The target is a DUF1828 domain-containing protein from Neobacillus. Its site combines a helical surface, where hydrophobic and charged side chains lie together, with the edge of a strand and nearby loops. The binder is a nanobody of 114 residues.

Target sequence: MKLKYQYDKEILTISEKQSESDIEITILFRNEESAKHLEAIRIFFDENDIYTDAIFNTYTDNSHQVIVRKDYYIDFILQLFKQTLLKSITWE

Starting nanobody: QVQLVETGGGLVQPGGSLRLSCTASGFLIRFYNLTWYRQAPGKQRELVAVIIRPDDGTNYTDSVRGRFTISRDNTKNMVYLQMNSLKPEDTAVYYCNVSSRGSWGQGTQVTVSS

Backbone model:
Amino acid sequence: MKLKYQYDKEILTISEKQSESDIEITILFRNEESAKHLEAIRIFFDENDIYTDAIFNTYTDNSHQVIVRKDYYIDFILQLFKQTLLKSITWE
Amino acid sequence: QVQLVETGGGLVQPGGSLRLSCTASGFLIRFYNLTWYRQAPGKQRELVAVIIRPDDGTNYTDSVRGRFTISRDNTKNMVYLQMNSLKPEDTAVYYCNVSSRGSWGQGTQVTVSS
Repeated sequence: MKLKYQYDKEILTISEKQSESDIEITILFRNEESAKHLEAIRIFFDENDIYTDAIFNTYTDNSHQVIVRKDYYIDFILQLFKQTLLKSITWE
Repeated sequence: QVQLVETGGGLVQPGGSLRLSCTASGFLIRFYNLTWYRQAPGKQRELVAVIIRPDDGTNYTDSVRGRFTISRDNTKNMVYLQMNSLKPEDTAVYYCNVSSRGSWGQGTQVTVSS
């Protein structure tokens, strides 16, 4: 089964790139208020000893890069859902 | 061995209530994010509710918000889904899951019909 999610493209866009051990998630927000939810997730991961090696970058074009280990990937997607950035999560 | 067993499903009339239980064995749920999903015939398995460590913050899919409540009991190693004001649209097999584990239980059938 493969994890899928839905979001409002008028609020953000999300793309993913996999490597052998990590997943790079790139998020572009259409508004500042929605970007605050990603900052809350960053603080959660930074202040938690369980989620080591997570990387959060904001670039000059206002794109946001999140790099997580594959074994944290689902937890990160659930955080997006908890923060109301996703409409739905399904497994196909 | 890691196992999740869902119970508490049944046949209920619209407007009724059910409490689903999920018993975990082989690991401690206190260390994990916990979820409930459901799958109606011919549909994808959809996320219904999450409870997220460490603060146990919750969220729900829009169709159940205000009617369903996810909770956990770390002492009993159990996850619950309280389902109130049930509608025919809630008819599905319900599954609990632990986000970092890849296996599913058998699920428990909930049928809401008059």

All structures and binding effects here are computed rather than measured, so they may be mistaken. Residues are numbered sequentially along each chain, not by an antibody scheme.

At the start, the nanobody's framework residues Arg45 and Leu47 make backbone hydrogen bonds to the target's Trp91 and Ile89, while its CDR loops reach the helices. Each mutant is made from the best design so far, called the template, and compared with it.

Does Asn33Thr+Ile52Leu+Asp55Tyr+Ser99Arg leave predicted binding intact? Asn33 in CDR1 and Ser99 in CDR3 hydrogen bond to the target's Asp75. In CDR2, Ile52 rests against the target's Lys82 and Asp55 forms a salt bridge with it. No, modelled binding is badly impaired. The mutant has no reliable placement on the target, and the blame cannot be assigned to any one change.

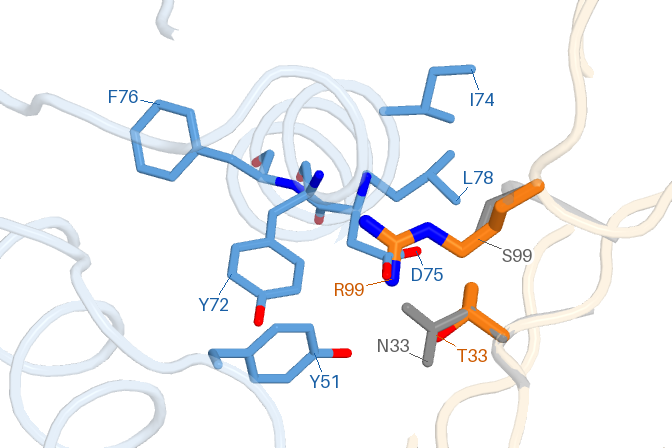
Ser99Arg and Asn33Thr are laid onto the template's pose, with old side chains gray, new ones orange and target residues, including Tyr51, Asp75 and Leu78, blue. Each close-up shows one of several predicted models, with close polar atoms joined by dashes; only those that persist from model to model count as bonds in the text.

Is Asn59Asp a predicted improvement over the template? Asn59, in CDR2, hydrogen bonds to the backbone of the target's Phe81 and lies against Phe81 and Lys82. No, it is a large step backward, leaving the binding position uncertain. Aspartate has nearly the same shape but is charged and lacks the amide's hydrogen bond donor, which this spot may need.

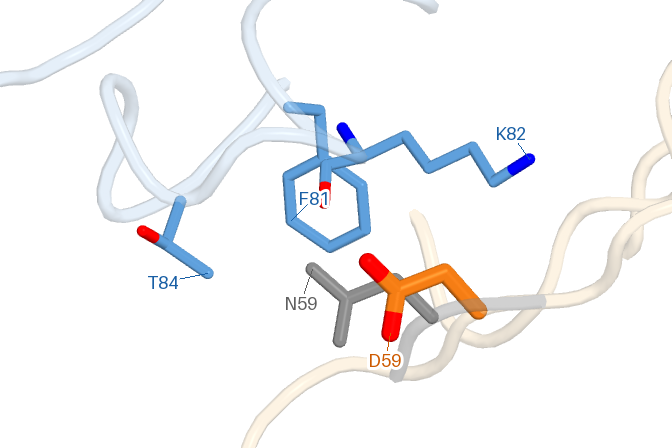
Asn59Asp is shown with the target's Phe81, Lys82 and Thr84.

What does Ile52Val+Pro54Ala+Gly57Leu+Ser100Arg do to computed affinity? In CDR2, Ile52 and Pro54 contact the target's Lys82 and Phe44 respectively, and Gly57 grazes Lys82. Ser100, in CDR3, just reaches the target's Asp71. The predicted affinity falls sharply, and there is no dependable structure to show which change is responsible.

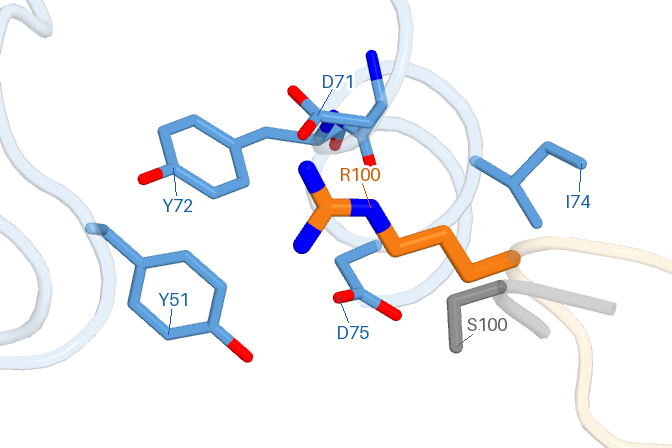
Ser100Arg is laid onto the template's pose near the target's Asp71, Tyr72 and Asp75.

If the binder carried Thr58Val, would its modelled binding get stronger? Thr58, in CDR2, only brushes the target's Lys82. No, it is expected to weaken instead. Valine, with a methyl in place of the hydroxyl, makes no lasting target contact, and so small a difference in contacts does not explain the loss.

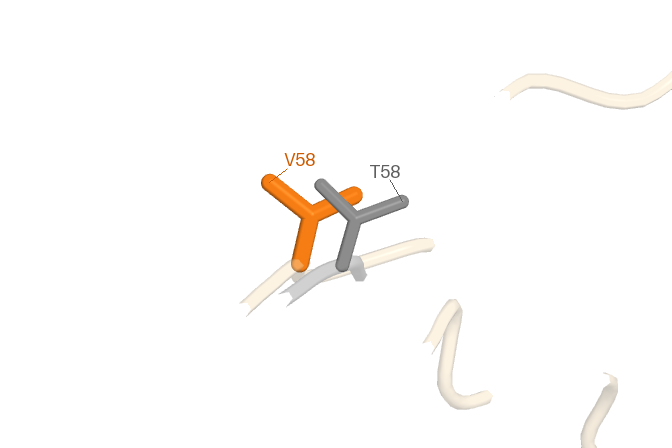
Thr58Val is shown with no target residue close enough to draw.

Does Asp55Thr leave predicted binding intact? Asp55 is the CDR2 residue that pairs with the target's Lys82. No, modelled binding suffers greatly, and no trustworthy complex emerges. Neutral threonine cannot make a salt bridge, so this version of the loop may rely on the aspartate's charge, or on its influence over loop shape.

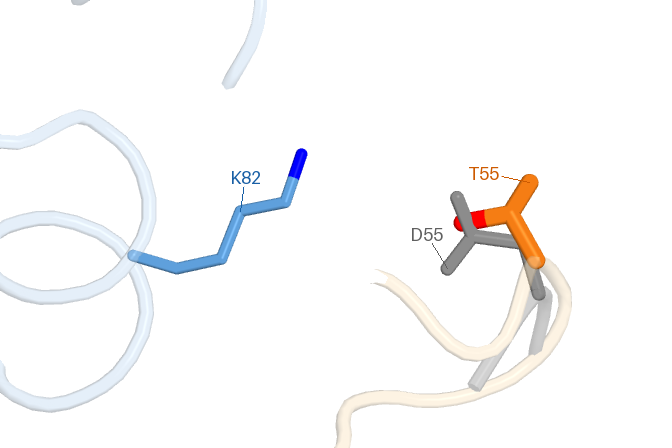
Asp55Thr is shown with the target's Lys82.

Is Asn33Arg an improvement in computed binding? Asn33 offers a hydrogen bond from CDR1 to the target's Asp75. No, it is a major setback, and the binder cannot be placed with confidence. Arginine could in principle pair with aspartate, but its long, charged side chain may suit the neighboring hydrophobic surface poorly.

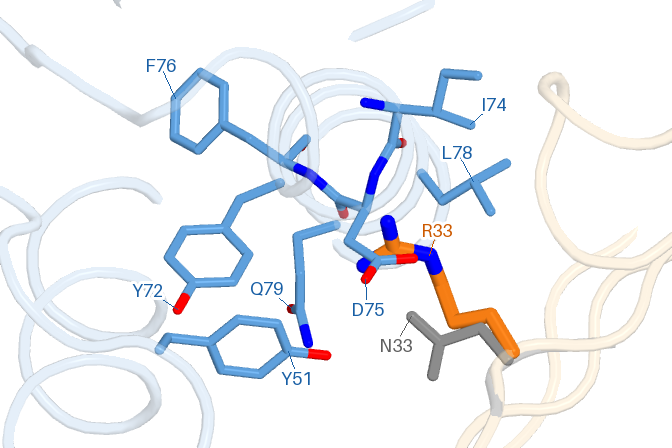
Asn33Arg is laid onto the template's pose near the target's Tyr51, Asp75, Leu78 and Gln79.

What does Pro54Gly do to predicted affinity? The ring of Pro54, in CDR2, sits against the target's Phe44. The change raises it, and this mutant becomes the template. Glycine has no steady target contact, and the bridge from Asp55 to the target's Lys82 disappears. However, the binder's Leu47 and Val50 now reach the target's Leu78, and its Arg53 hydrogen bonds to the target's Asn48. A more flexible loop probably lets the binder settle differently, making the salt bridge dispensable.

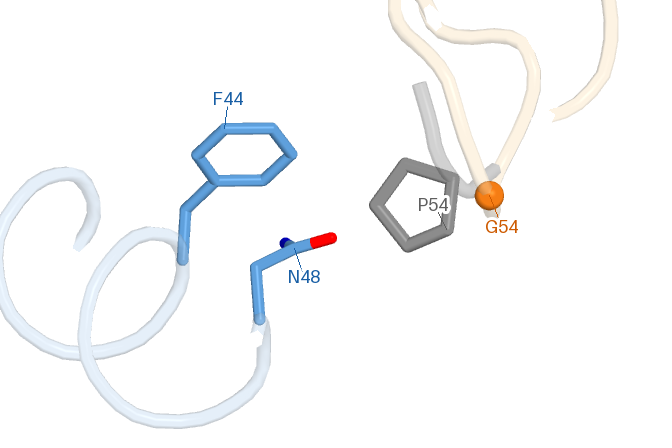
Pro54Gly is shown with the target's Phe44 and Asn48.

If the binder carried Asn33Phe, would its predicted binding get stronger? Asn33 still hydrogen bonds to the target's Asp75. Yes, much stronger in the model, and the change is carried forward. The new ring nestles among the target's Phe44, Asp75, Leu78 and Gln79, while the binder's Ile52 gives up a contact with Phe44. Covering this partly hydrophobic patch appears to be worth more than the hydrogen bond.

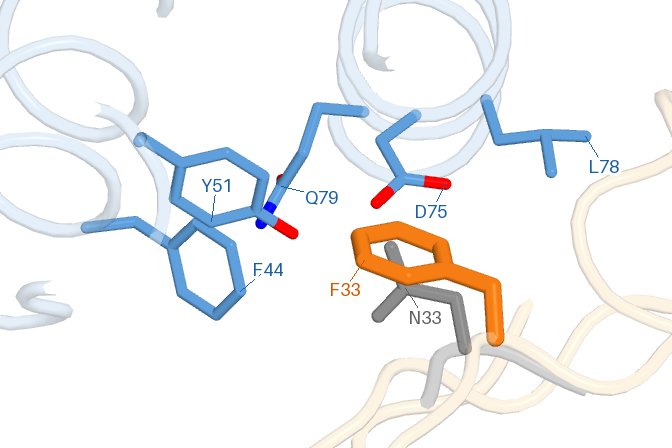
Asn33Phe is shown with the target's Phe44, Asp75, Leu78 and Gln79.

Does Val50Ile+Arg53Met+Thr58Glu+Asn59Val leave modelled binding intact? All are in CDR2: Val50 touches the target's Leu78 and Phe81, Arg53 its Phe44 and Ile50, Thr58 skims its Lys82, and Asn59 holds its Phe81 and Lys82. No, predicted binding is severely impaired, with no reliable arrangement of the pair. Losing Asn59's hydrogen bond is a plausible cause, given Asn59Asp, but this mutant does not isolate it.

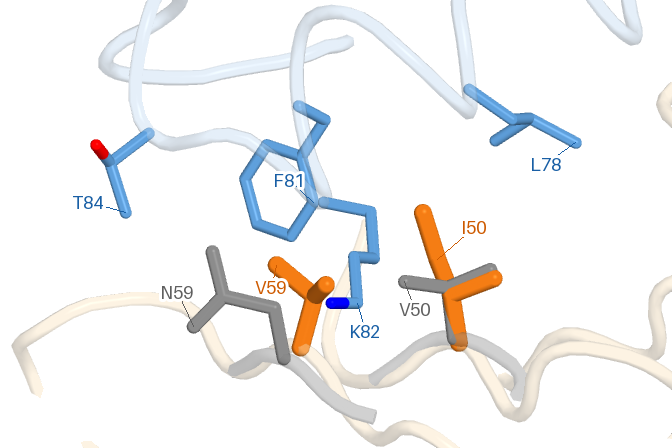
Asn59Val and Val50Ile are laid onto the template's pose near the target's Leu78, Phe81 and Lys82.

Is Phe33Tyr a predicted improvement over the template? Phe33 lies against the target's Phe44, Asp75, Leu78 and Gln79. No, it is a long step backward. Tyrosine keeps those contacts and adds a hydrogen bond to Gln79, while the binder's Arg53 loses touch with the target's Phe44. Stripping water from the hydroxyl or making room for it may cost more than the new bond returns.

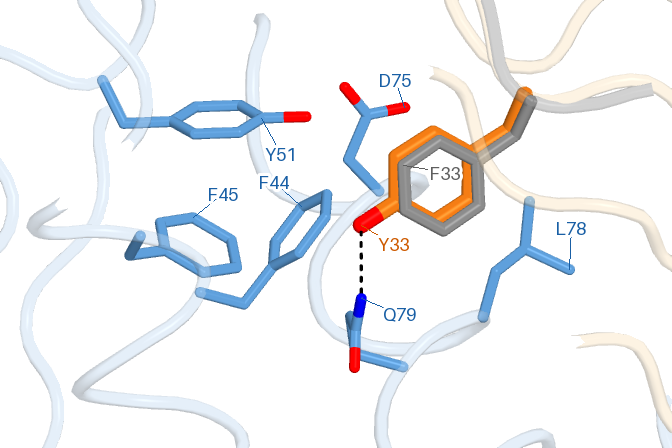
Phe33Tyr is shown with the target's Phe44, Tyr51, Leu78 and Gln79.

What does Phe31Arg+Arg53Pro+Arg101Gly+Gly102Ser do to computed affinity? Arg53 leans on the target's Phe44 and Ile50, whereas Phe31 in CDR1 and Arg101 and Gly102 in CDR3 make no consistent contact. The predicted affinity rises, and all four changes enter the template. Arg31 now meets the target's Ile50, Pro53 covers its Phe44, and Gly101 lightly touches its Ile74 and Trp91. Ser102 has no steady partner. Sharing Phe44 and Ile50 between two binder residues may help, but no single change can take the credit.

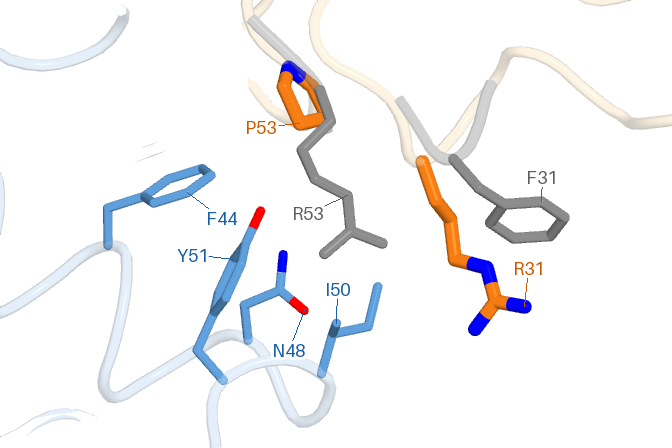
Arg53Pro and Phe31Arg are shown with the target's Phe44, Asn48, Ile50 and Tyr51.

If the binder carried Thr35Asn, would its modelled binding get stronger? Thr35, in CDR1, rests on the target's Leu78. No, it is predicted to weaken. Asparagine still touches Leu78, and the binder's Arg31 gains a salt bridge to the target's Asp49. A polar amide is probably a poorer neighbor for leucine than threonine's methyl group.

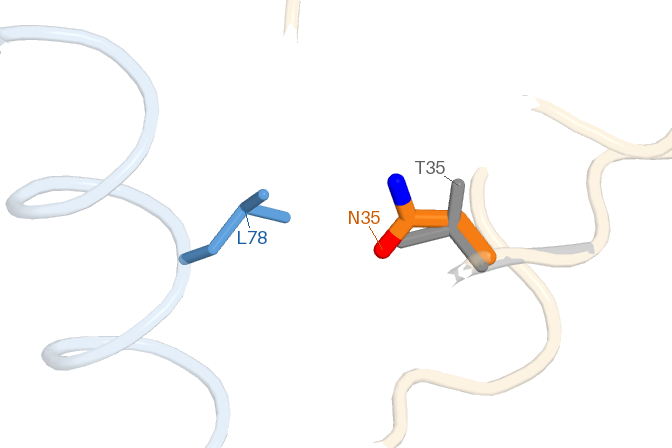
Thr35Asn is shown with the target's Leu78.

Does Thr35Tyr leave predicted binding intact? It replaces the same small side chain beside the target's Leu78. No, computed binding drops steeply. Tyrosine contacts the target's Leu78 and hydrogen bonds to its Asp75, but the binder's Tyr37 loses both its hydrogen bond and its packing with the target's Trp91, and Arg31 leaves the target's Ile50. The large ring seems to gain local contacts by displacing others.

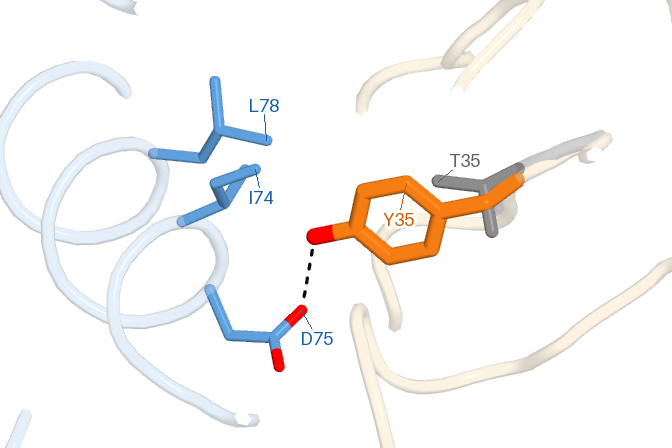
Thr35Tyr is shown with the template laid onto the new pose, near the target's Ile74, Asp75 and Leu78.

Is Ser99Gly an improvement in modelled binding? Ser99 hydrogen bonds from CDR3 to the target's Asp75. No, it is on par, and the template stays. Glycine only skims the target's Ile74, Asp75 and Leu78, while Arg31 pairs with the target's Asp49 and Val50 reaches its Lys82. Either the serine's bond matters little or these gains offset it.

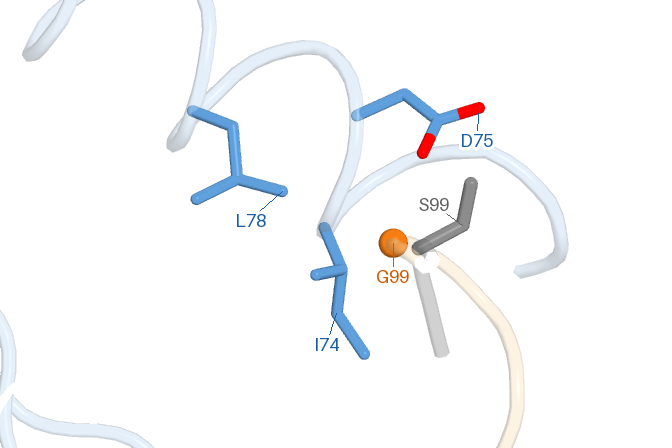
Ser99Gly is shown with the target's Ile74, Asp75 and Leu78.

What does Gly101Val do to predicted affinity? Gly101, in CDR3, makes glancing contact with the target's Ile74 and Trp91. Nothing meaningful happens: computed affinity holds steady, and the template keeps glycine. Valine finds no lasting target contact, suggesting that this position contributes little directly.

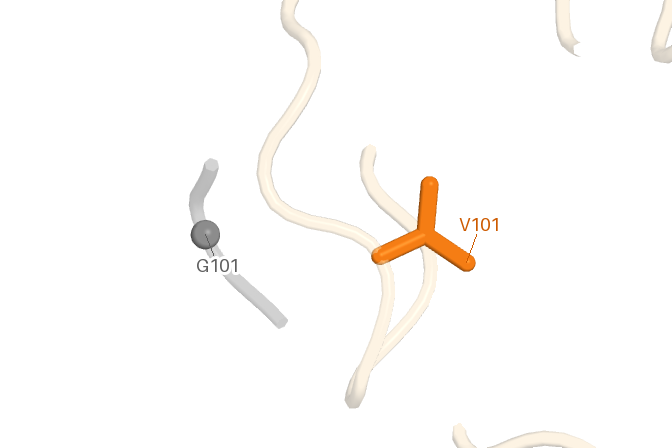
Gly101Val is shown with the template laid onto the new pose and no target residue near enough to draw.

If the binder carried Ile52Phe, would its computed binding get stronger? Ile52, in CDR2, lies along the target's Lys82. No, it is expected to become far weaker. The ring reaches the target's Leu78, Gln79 and Lys82, and Asp55 regains its salt bridge, but the binder's Asn59 no longer rests against Lys82. The extra bulk may disturb the way CDR2 sits on the helix.

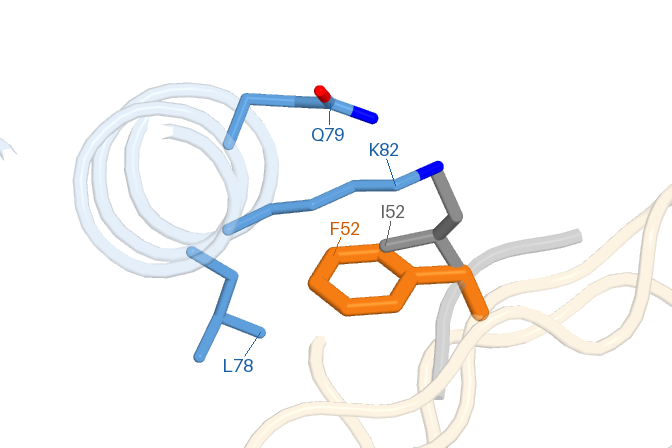
Ile52Phe is shown with the target's Leu78, Gln79 and Lys82.

Does Arg31Asn+Phe33Tyr+Pro53Arg+Gly54Pro leave predicted binding intact? Arg31 touches the target's Ile50, Phe33 its Phe44, Asp75, Leu78 and Gln79, and Pro53 its Phe44, while Gly54 has no regular partner. No, modelled binding is greatly impaired. Asn31 loses contact, and Tyr33 leaves the target's Phe44 while hydrogen bonding to its Tyr51 and Gln79. Arg53 only grazes the target, and the binder's Pro54 and Ile52 meet Phe44. Tyrosine was harmful alone and probably contributes, though the other changes may too.

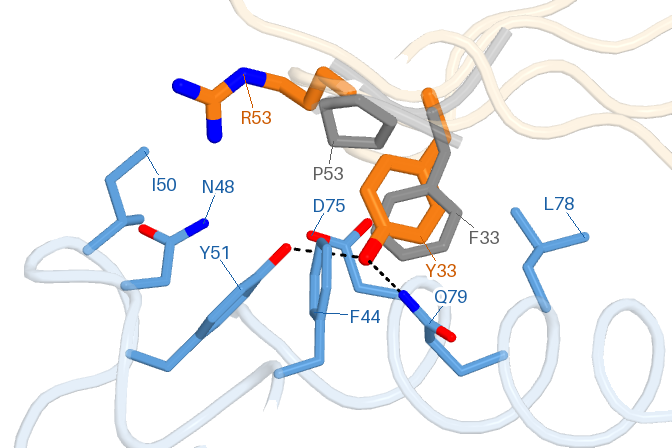
Phe33Tyr and Pro53Arg are shown with the target's Phe44, Ile50, Tyr51 and Gln79.

Is Ser99Arg a predicted improvement over the template? Ser99 reaches the target's Asp75 through a hydrogen bond. No, it is a step backward. Arginine forms a salt bridge with Asp75 and a hydrogen bond to the backbone of the target's Asp71, and Arg31 pairs with the target's Asp49. These contacts do not explain the loss, although confining a long, charged side chain may be costly.

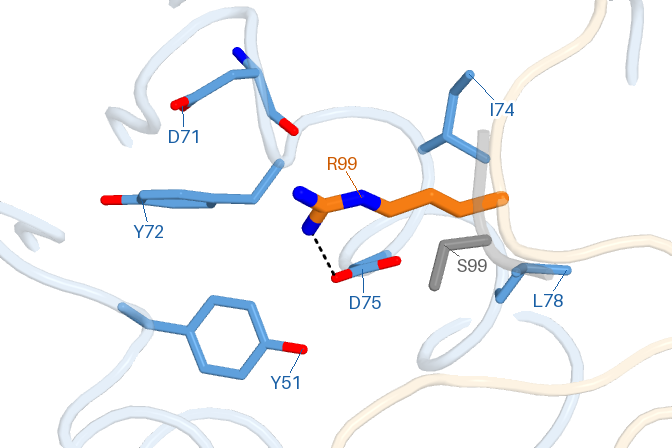
Ser99Arg is shown with the target's Asp71, Ile74, Asp75 and Leu78.

The best design overall carries Phe31Arg+Asn33Phe+Arg53Pro+Pro54Gly+Arg101Gly+Gly102Ser. It is predicted to bind far better than the starting nanobody, and its interface is modelled with confidence.

Final sequence: QVQLVETGGGLVQPGGSLRLSCTASGFLIRRYFLTWYRQAPGKQRELVAVIIPGDDGTNYTDSVRGRFTISRDNTKNMVYLQMNSLKPEDTAVYYCNVSSGSSWGQGTQVTVSS

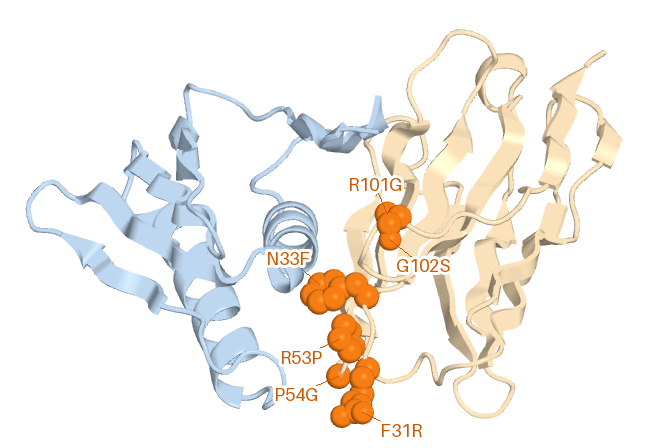
The whole final complex is shown with the target pale blue, the binder pale orange and the side chains that differ from the start as orange spheres.

The predictions favor a binder that covers the target's Phe44, Leu78 and Phe81 with well-fitted, largely nonpolar side chains. The clearest preference is for phenylalanine at binder position 33, over asparagine, arginine or tyrosine. Around it, they favor a small threonine at 35, isoleucine over an aromatic ring at 52, and a neutral amide at 59 to bond with the backbone of the target's Phe81. Glycine beats proline at 54, and threonine beats valine at 58. The binder's Arg31 and Pro53 cover the target's Ile50 and Phe44, though they are supported only as part of a group, and positions 99 and 101 tolerate some variation.

The binder's framework supplies much of the remaining interface, with Tyr37, Gln44, Arg45, Leu47 and Trp104 holding the target's strand from Ile89 to Glu92. No mutant changes these residues, so their importance is inferred from the structure alone.

The predictions argue against aromatic bulk at binder positions 35 and 52, a ring hydroxyl at 33, aspartate at 59, and arginine at 33 or 99 beside the target's Asp75. On this surface, they favor a close fit that preserves neighboring contacts over an extra hydrogen bond or salt bridge.